Mutating a minibinder against UDP-N-acetylglucosamine kinase

Target, UDP-N-acetylglucosamine kinase: MNKIYFISGVNGVGKTSIMPHLKVVLPVRKFEIHDFDERGVPGNADGRWRISETKYWVEEGIKLAQENKSLIICGFVKPADFQELLSNKDIKIVLIFLDARPEVIRQRLTGRYSKDGYFNESQTVIGKPITVFIDGNIYISGQMKRVFEDLNSPIIDTSDLTPEEVAKKVIEFI

Starting minibinder: MLSEKELKEIEELMEKIENGEKLTKEDKKTGLKLLEKMLKIVKTIKNPELKKIYQDWIDYMFDNGMFYRLFR

Predicted starting complex, target first:
């Protein structure tokens, strides 16, 4: 049975980095792999937007299942954003959470943004830059890990793994 | 703990987000300051009911555009 897979995690855990590696291994005739944010994130995006976008991707997965394809979505999703869709017996949704130790998240995000100054130099320059963003991602990651554990979803610790190694572990659940 | 002024600031920001209003540069500056403080405070709160309130505020700011708007 074709399924819809959501590979979740905060910024800094490698959600997007695994996509090329999944595409190399998984047959294109049977799988479509997309970034949750690829349709764009509106400037006024909020939780309502994420609920709506979650529904969009579930509906795309249902259409793909009719074509004998499974959908894989990489991006931050929260189980609550699926609302009644998680309890629908006619839809096979698999949630996987990518985790990392707090210091690893900090190291990865610091490396991503410190080199560029990019985050601080956008049209939203604030003066309390990347540190608040990093701390927020670390906090949310800890809270979301518990939510996924309570659902008995797979948790993959990416802390000491390359993107290719993470992708291989993800494939064990597909 | 957040001061009375800071509590009013977070309420005003949340109202702007709920109404779909565009956040000004000053709104984003205030939001980042409040988020930074809440992230520090929530670690020290022992009362479970009060801790939940701060957790919900942090989640709201993360979910409802503050992270998206503050960093974009």
């Amino acid at each position: 049975m074709n399924k819809i897979y959501f590979i979740s995690g905060v910024n800094g855990v490698g959600k997007t980095s695994i996509m090329p590696h999944l595409k190399v291994v998984l047959p294109v005739r049977k799988f479509e792999i997309h970034d949750f944010d690829e349709r764009g994130v509106p400037g006024n995006a909020d939780g309502r937007w994420r609920i709506s976008e979650t529904k969009y991707w579930v509906e795309e997965g249902i259409k793909l299942a009719q074509e004998n394809k499974s959908l894989i979505i990489c991006g931050f999703v929260k189980p609550a954003d699926f609302q009644e869709l998680l309890s629908n017996k006619d839809i096979k949704i698999v949630l996987i959470f990518l985790d990392a130790r707090p210091e690893v998240i900090r190291q990865r995000l610091t490396g991503r943004y410190s080199k560029d100054g990019y985050f601080n130099e956008s049209q939203t320059v604030i003066g309390k830059p990347i540190t608040v963003f990093i701390d927020g991602n670390i906090y949310i990651s800890g809270q979301m890990k518990r939510v996924f554990e309570d659902l008995n979803s797979p948790i993959i610790d990416t802390s000491d793994l390359t993107p290719e190694e993470v992708a291989k572990k993800v494939i064990e659940f597909i | 703990m957040l001061s009375e002024k800071e509590l009013k600031e977070i309420e005003e920001l949340m109202e702007k987000i709920e109404n779909g209003e565009k956040l000004t540069k000053e709104d984003k500056k205030t939001g980042l300051k409040l988020l930074e403080k809440m992230l520090k405070i929530v670690k020290t709160i022992k009362n479970p009911e009060l801790k939940k309130i701060y957790q919900d505020w942090i989640d709201y700011m993360f979910d409802n555009g503050m992270f998206y708007r503050l960093f974009r």

All structures and binding outcomes here are computer predictions, not laboratory measurements.

1. F71H is predicted to bind worse than the starting design, our first baseline. Binder Phe71 sits in the C-terminal loop and rests against the target's Phe119, Val132 and Phe133. Histidine is smaller and more polar, so it probably suits this greasy patch poorly. The variant cannot be placed reliably on the target, and Phe71 stays.

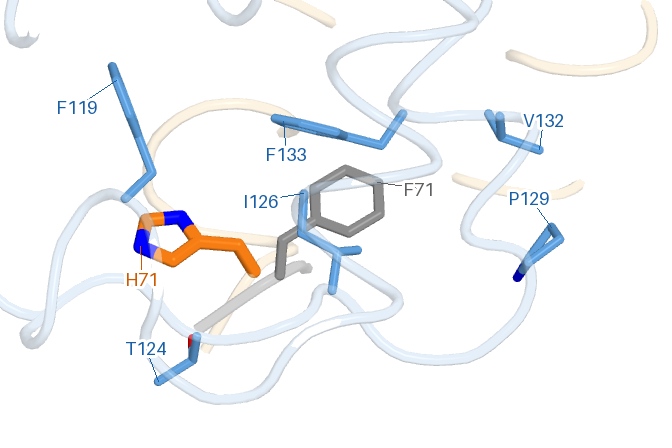
F71H near target Phe119, Val132 and Phe133, with the old side chain gray, the new one orange and target residues blue. These views use one predicted model apiece and draw its polar contacts as dashes; a bond that most other predictions lack is treated as absent in the text.

2. Q55E leaves predicted affinity about level. Binder residue 55, in helix 3, only grazes target Tyr139 and Gln143 as either glutamine or glutamate, so the added charge has little to act on. A few contacts appear elsewhere without moving the result, and the baseline is unchanged.

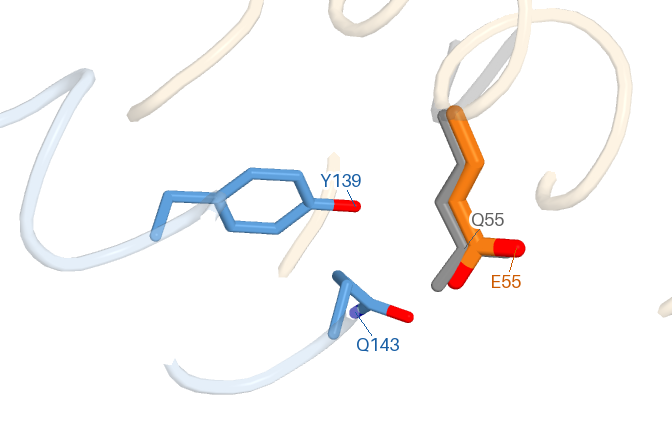
Q55E beside target Tyr139 and Gln143.

3. T30I+Q55E also ties with the baseline in the prediction. Position 30, in binder helix 2, has no lasting contact with the target before or after, so the more hydrophobic isoleucine finds no target surface to bury. Glu55 again sits at the fringe. Neither mutation is kept.

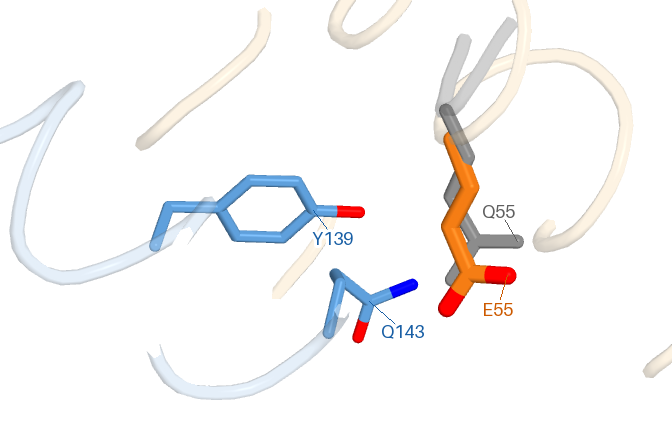
The Q55E part of this pair, with target Tyr139 and Gln143.

4. With K25A+Y68F+F71Y, predicted affinity falls. In the baseline, binder Lys25 in helix 2 just reaches target Val125, and binder Tyr68 in helix 3 hydrogen-bonds to target Arg50. Phenylalanine lacks the hydroxyl for such a bond, while tyrosine at 71 brings a hydroxyl to a nonpolar patch. Either could hurt, but the variant has no dependable pose and the blame cannot be divided. All are dropped.

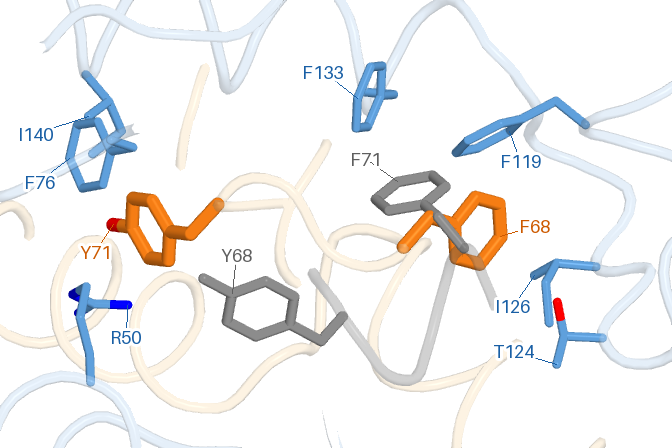
F71Y and Y68F laid onto the earlier design's pose, with target residues including Arg50, Phe119 and Phe133.

5. E36D makes no real difference to predicted affinity. Binder Glu36, in helix 2, forms a salt bridge with target Lys128. The shorter aspartate keeps its contact with target Val132 but gives up the bridge and lies near the like-charged target Asp135. The binder also shifts, bringing its Phe67 against target Phe133 and its Tyr68 against target Ala45, which may offset the poorer electrostatics. The baseline stands.

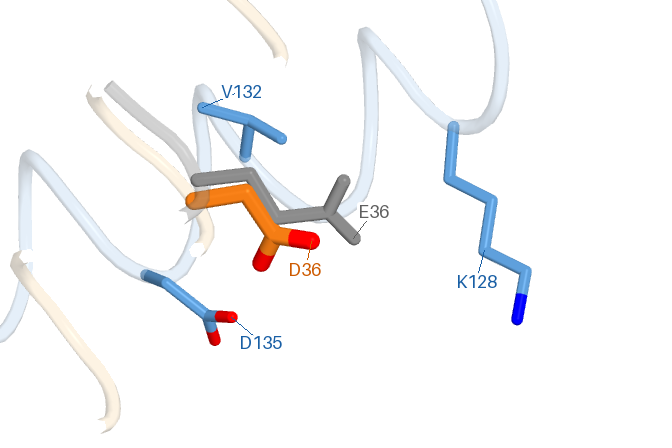
E36D among target Lys128, Val132 and Asp135.

6. L32I+Q55E comes out ahead in the prediction and becomes the baseline. Binder Leu32, in helix 2, lies against target Ile126 and Val132, whereas isoleucine meets Pro129 and Val132. Glu55 remains peripheral and was neutral alone in step 2, so L32I is the likely source of the gain. Branching closer to the backbone may give a snugger fit against this target helix.

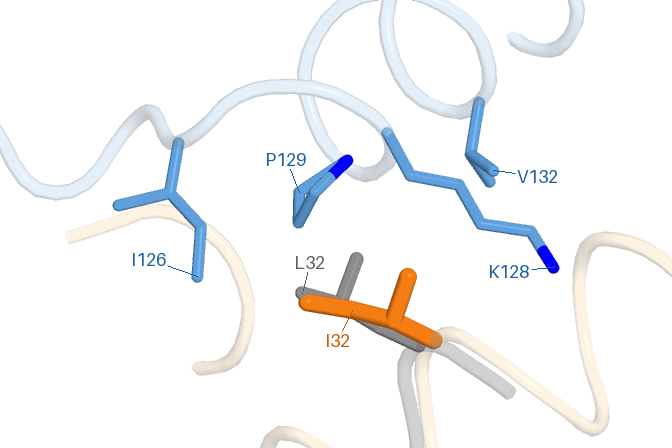
L32I with target Ile126, Lys128, Pro129 and Val132.

7. Y68P is predicted to bind worse. In this baseline, binder Tyr68 only brushes target Ala45 and Arg50, and proline makes no persistent contact at all. The binder moves, and its Asp63 stops leaning on target Lys78. Proline has no backbone NH to donate to a helix, so distortion of helix 3 may add to the cost of losing the ring. Tyr68 is retained.

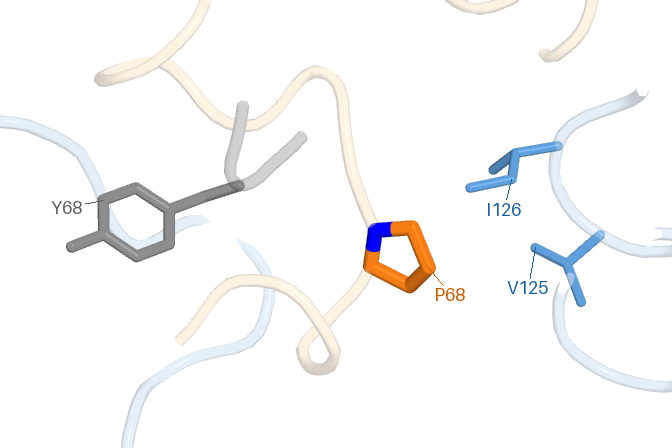
Y68P, with the old binder laid onto the new pose and target Val125 and Ile126 drawn.

8. Predicted affinity falls with F71N. Binder Phe71 now covers target Pro129, Val132 and Phe133, and asparagine abandons them for a backbone hydrogen bond with target Asn11. Binder Ile32 and Leu70 pick up contact with Phe133, and binder Arg72 pairs with target Asp37, but these additions apparently do not replace a buried aromatic ring. The mutation is discarded.

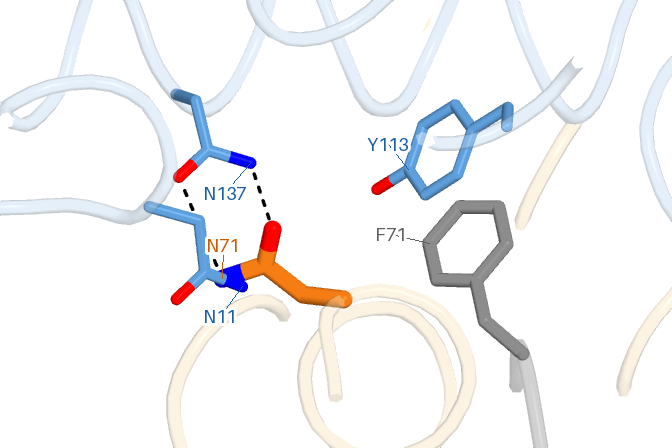
F71N, with the old binder laid onto the new pose, near target Asn11, Tyr113 and Asn137.

9. E36D+F62I+R72K is predicted to bind better, and all three mutations enter the baseline. In binder helix 3, Phe62 contacts target Phe76 and Ile140, while Ile62 settles against Gly136, Tyr139 and Ile140. Glycine leaves a shallow hollow on a helix, which a compact side chain may let the binder approach more closely. Nearby, binder Met66 gains target Phe133, and binder Asn64 meets target Asp46 and hydrogen-bonds to the Gly47 backbone, which binder Asp63 releases.

Binder Asp36 again forfeits the salt bridge to target Lys128, and the terminal residue 72 hardly touches the target either way. F62I is a plausible driver, but it is not tested alone.

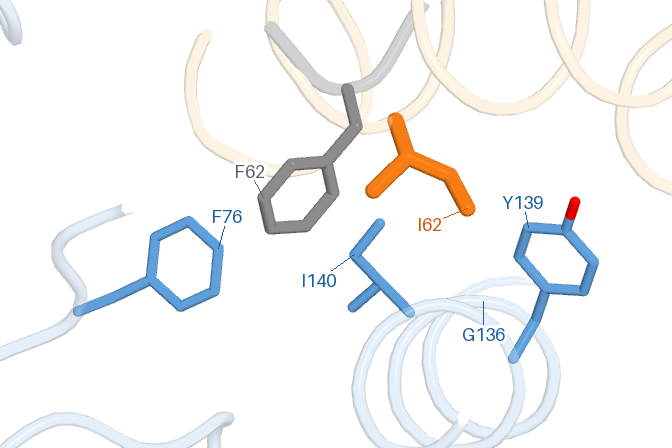
F62I with target Phe76, Gly136, Tyr139 and Ile140.

10. D59E+F71L comes out far behind in the prediction and is not kept. Binder Asp59, in helix 3, skims target Tyr139 and Ile140. The longer glutamate rests on Ile140 and forms a salt bridge with target Lys78, which looks attractive. However, binder Leu71 holds only target Phe133, letting go of Pro129 and Val132, and binder Ile62 loses target Tyr139. Reduced hydrophobic coverage could explain the drop, though neither mutation is isolated.

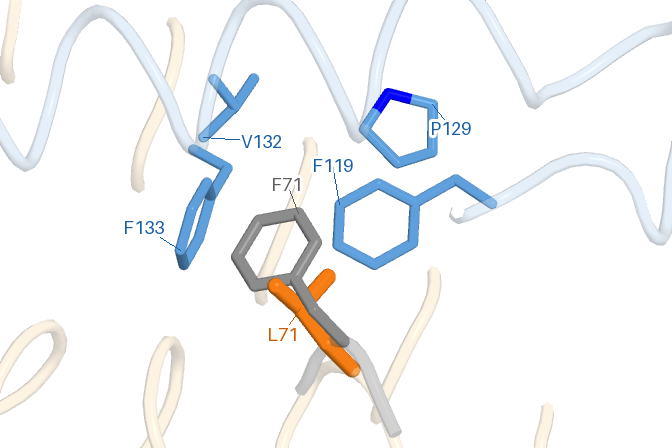
F71L against target Phe119, Pro129, Val132 and Phe133.

11. For L35I+F67Y+F71L, predicted affinity falls sharply, and the baseline holds. The mutations alter hydrophobic contacts of binder Leu35 (helix 2) with target Val132, binder Phe67 (helix 3) with target Phe76, and binder Phe71 with its usual patch. No trustworthy pose emerges, so the new contacts are unknown. F71L is shared with step 10, which makes it a suspect without clearing the others.

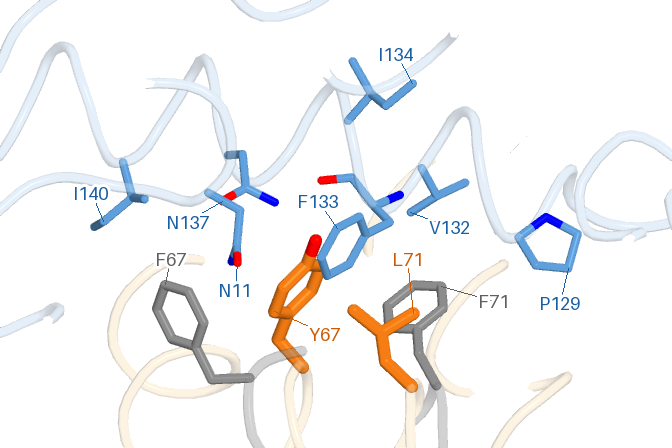
F67Y and F71L laid onto the earlier design's pose, with target residues including Pro129, Val132, Phe133 and Ile140.

12. I17Y+Y68L is predicted to bind worse and is set aside. Binder residue 17, in helix 1, stays marginal near target Arg48. Binder Tyr68, however, has been well engaged since step 9, nestling against target Val41, Ala45, Asp46 and Trp49 and hydrogen-bonding to Arg50. Leucine, with no ring or hydroxyl, merely grazes Val41. Binder Ile62 and Met66 also lose target Gly136. Position 68 seems the likelier cause.

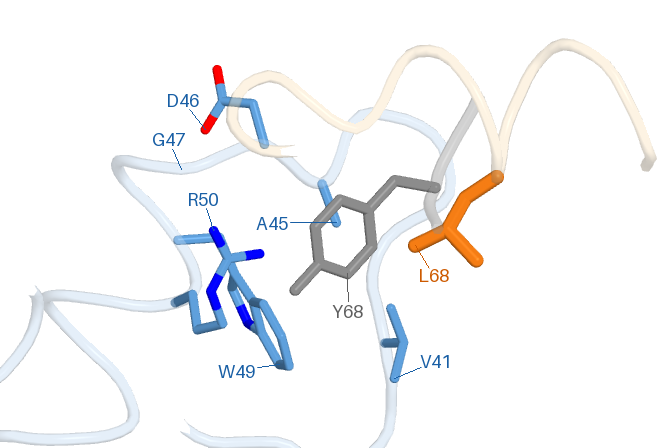
Y68L with target Val41, Ala45, Asp46, Trp49 and Arg50.

13. I62M+D63N+Y68R comes out behind in the prediction. In binder helix 3, Met62 gains target Phe133 and Asn137 but leaves Tyr139. Binder Asp63 has salt bridges to target Arg50 and Lys78, which neutral asparagine cannot make, and Asn63 rests on target Phe76 instead. Binder Arg68 pairs with target Asp37 and keeps Val41, but vacates the rest of the tyrosine's site. The pose changes, the losses cannot be separated, and nothing is carried forward.

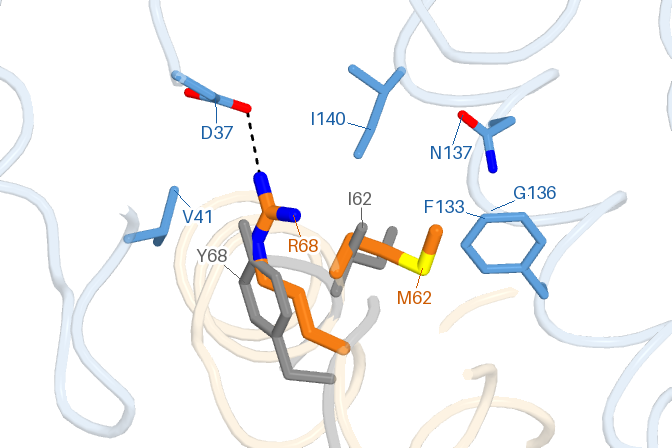
Y68R and I62M, with the old binder laid onto the new pose, near target Asp37, Val41, Phe133 and Ile140.

14. Y68V+R69E is predicted to bind much worse. Valine at binder position 68 only skirts target Pro42, Gly43 and Ala45. Next door in helix 3, binder Arg69 lies along target Asn44 and hydrogen-bonds to its backbone, while glutamate just brushes Gly43. Both residues thus let go of the same target loop, which probably explains why the binder shifts and fares so poorly. Both original residues stay.

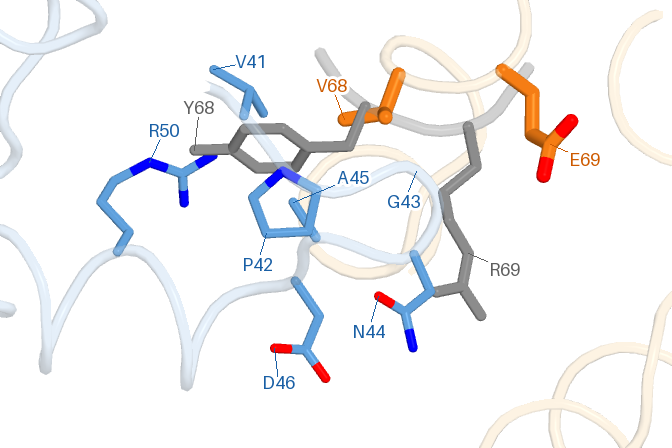
Y68V and R69E along the target loop from Val41 to Asp46, with Arg50.

15. I62L lowers predicted affinity, so Ile62 remains. The binder's leucine still reaches target Tyr139 and Ile140 but misses Gly136, and binder Tyr68 loses target Asp46. Since the two side chains are isomers, this points to shape: isoleucine's branch near the backbone seems to fill the space over the glycine better.

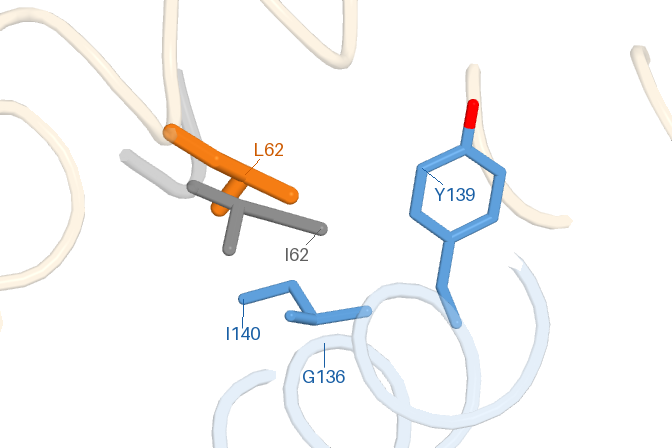
I62L facing target Gly136, Tyr139 and Ile140.

16. D63Y comes out behind in the prediction. The binder's new tyrosine spreads over target Phe76, Lys78 and Ile140, but the salt bridges to Arg50 and Lys78 are gone. Binder Asn64 also loses its hold on target Asp46 and Gly47, as it did in step 13. A small acid appears to suit this basic spot better than a bulky ring, and Asp63 is kept.

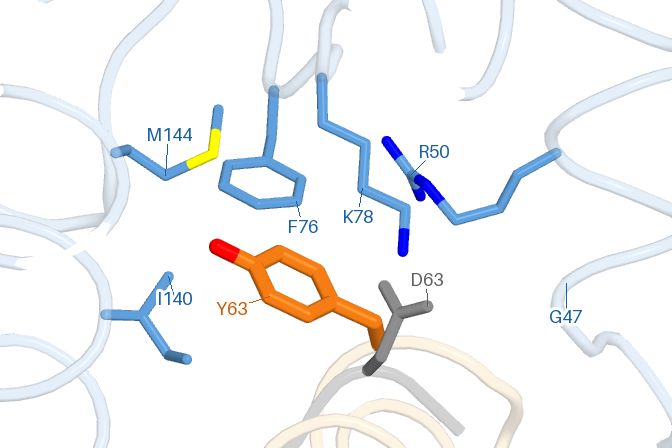
D63Y among target Arg50, Phe76, Lys78 and Ile140.

17. With K72R, predicted affinity rises, giving a new baseline that restores the binder's original last residue. Lysine grazes target Val41 and Pro42, and arginine grazes only Val41, so the contacts do not explain the gain. The result does suggest that R72K was a passenger in step 9.

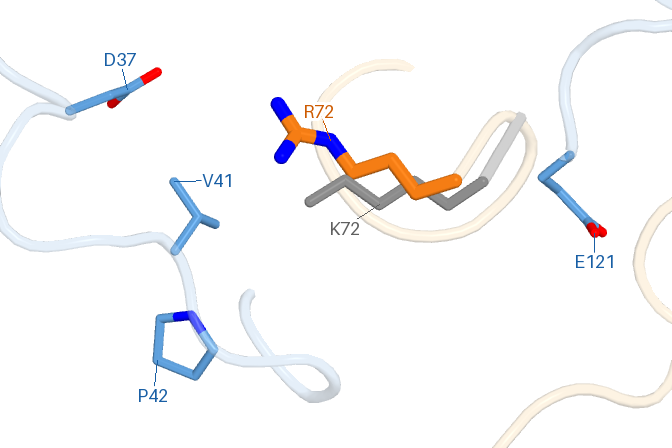
K72R with target Asp37, Val41, Pro42 and Glu121.

18. Y68N is predicted to bind worse and is not adopted. Binder Tyr68 fills the space lined by target Val41, Ala45, Asp46 and Trp49, while the small, polar asparagine scarcely reaches Ala45. The pose moves, with binder Ile62 leaving target Gly136 and binder Asn64 leaving target Asp46. The ring seems to help seat the neighboring part of helix 3.

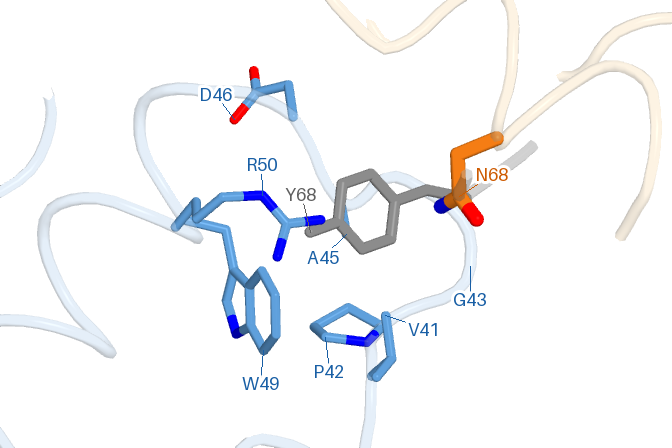
Y68N with target Val41, Ala45, Asp46, Trp49 and Arg50.

The best design is the baseline from step 17, carrying L32I+E36D+Q55E+F62I. It has a confidently modelled interface and is predicted to bind far better than the start.

Final sequence: MLSEKELKEIEELMEKIENGEKLTKEDKKTGIKLLDKMLKIVKTIKNPELKKIYEDWIDYMIDNGMFYRLFR

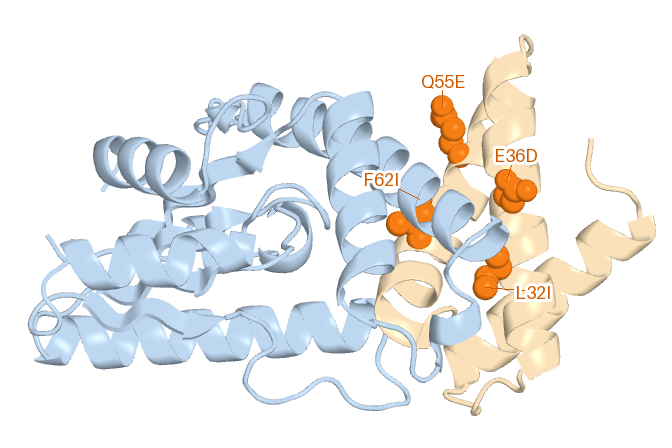
The final complex, with the target pale blue, the binder pale orange and side chains that differ from the start as orange spheres.

The predictions favor close hydrophobic coverage of the target helix from Pro129 to Ile140. On the binder, that means Phe71 over Pro129, Val132 and Phe133, isoleucine at 32 beside it, and isoleucine at 62 over Gly136, Tyr139 and Ile140. Binder Leu35, Leu39, Ile58 and Met66 extend this surface, and Phe67 covers target Phe76, though none of these is tested alone.

On the other side of the site, the predictions favor binder Tyr68 against target Val41, Ala45, Asp46 and Trp49, and an acid at binder position 63 between target Arg50 and Lys78. Binder Asn64 and Arg69 hold the target stretch from Asn44 to Gly47. Arginine is preferred over lysine at binder position 72, for unclear reasons, while positions 30, 36 and 55 tolerate the substitutions tried.

Avoid replacing binder Phe71 or Tyr68, since every variant that does so comes out behind in the prediction, and avoid leucine at 62 or losing the charge at 63. A new salt bridge is no reason to give up good packing: the variants in steps 8, 10 and 13 each gain one and are still predicted to bind worse.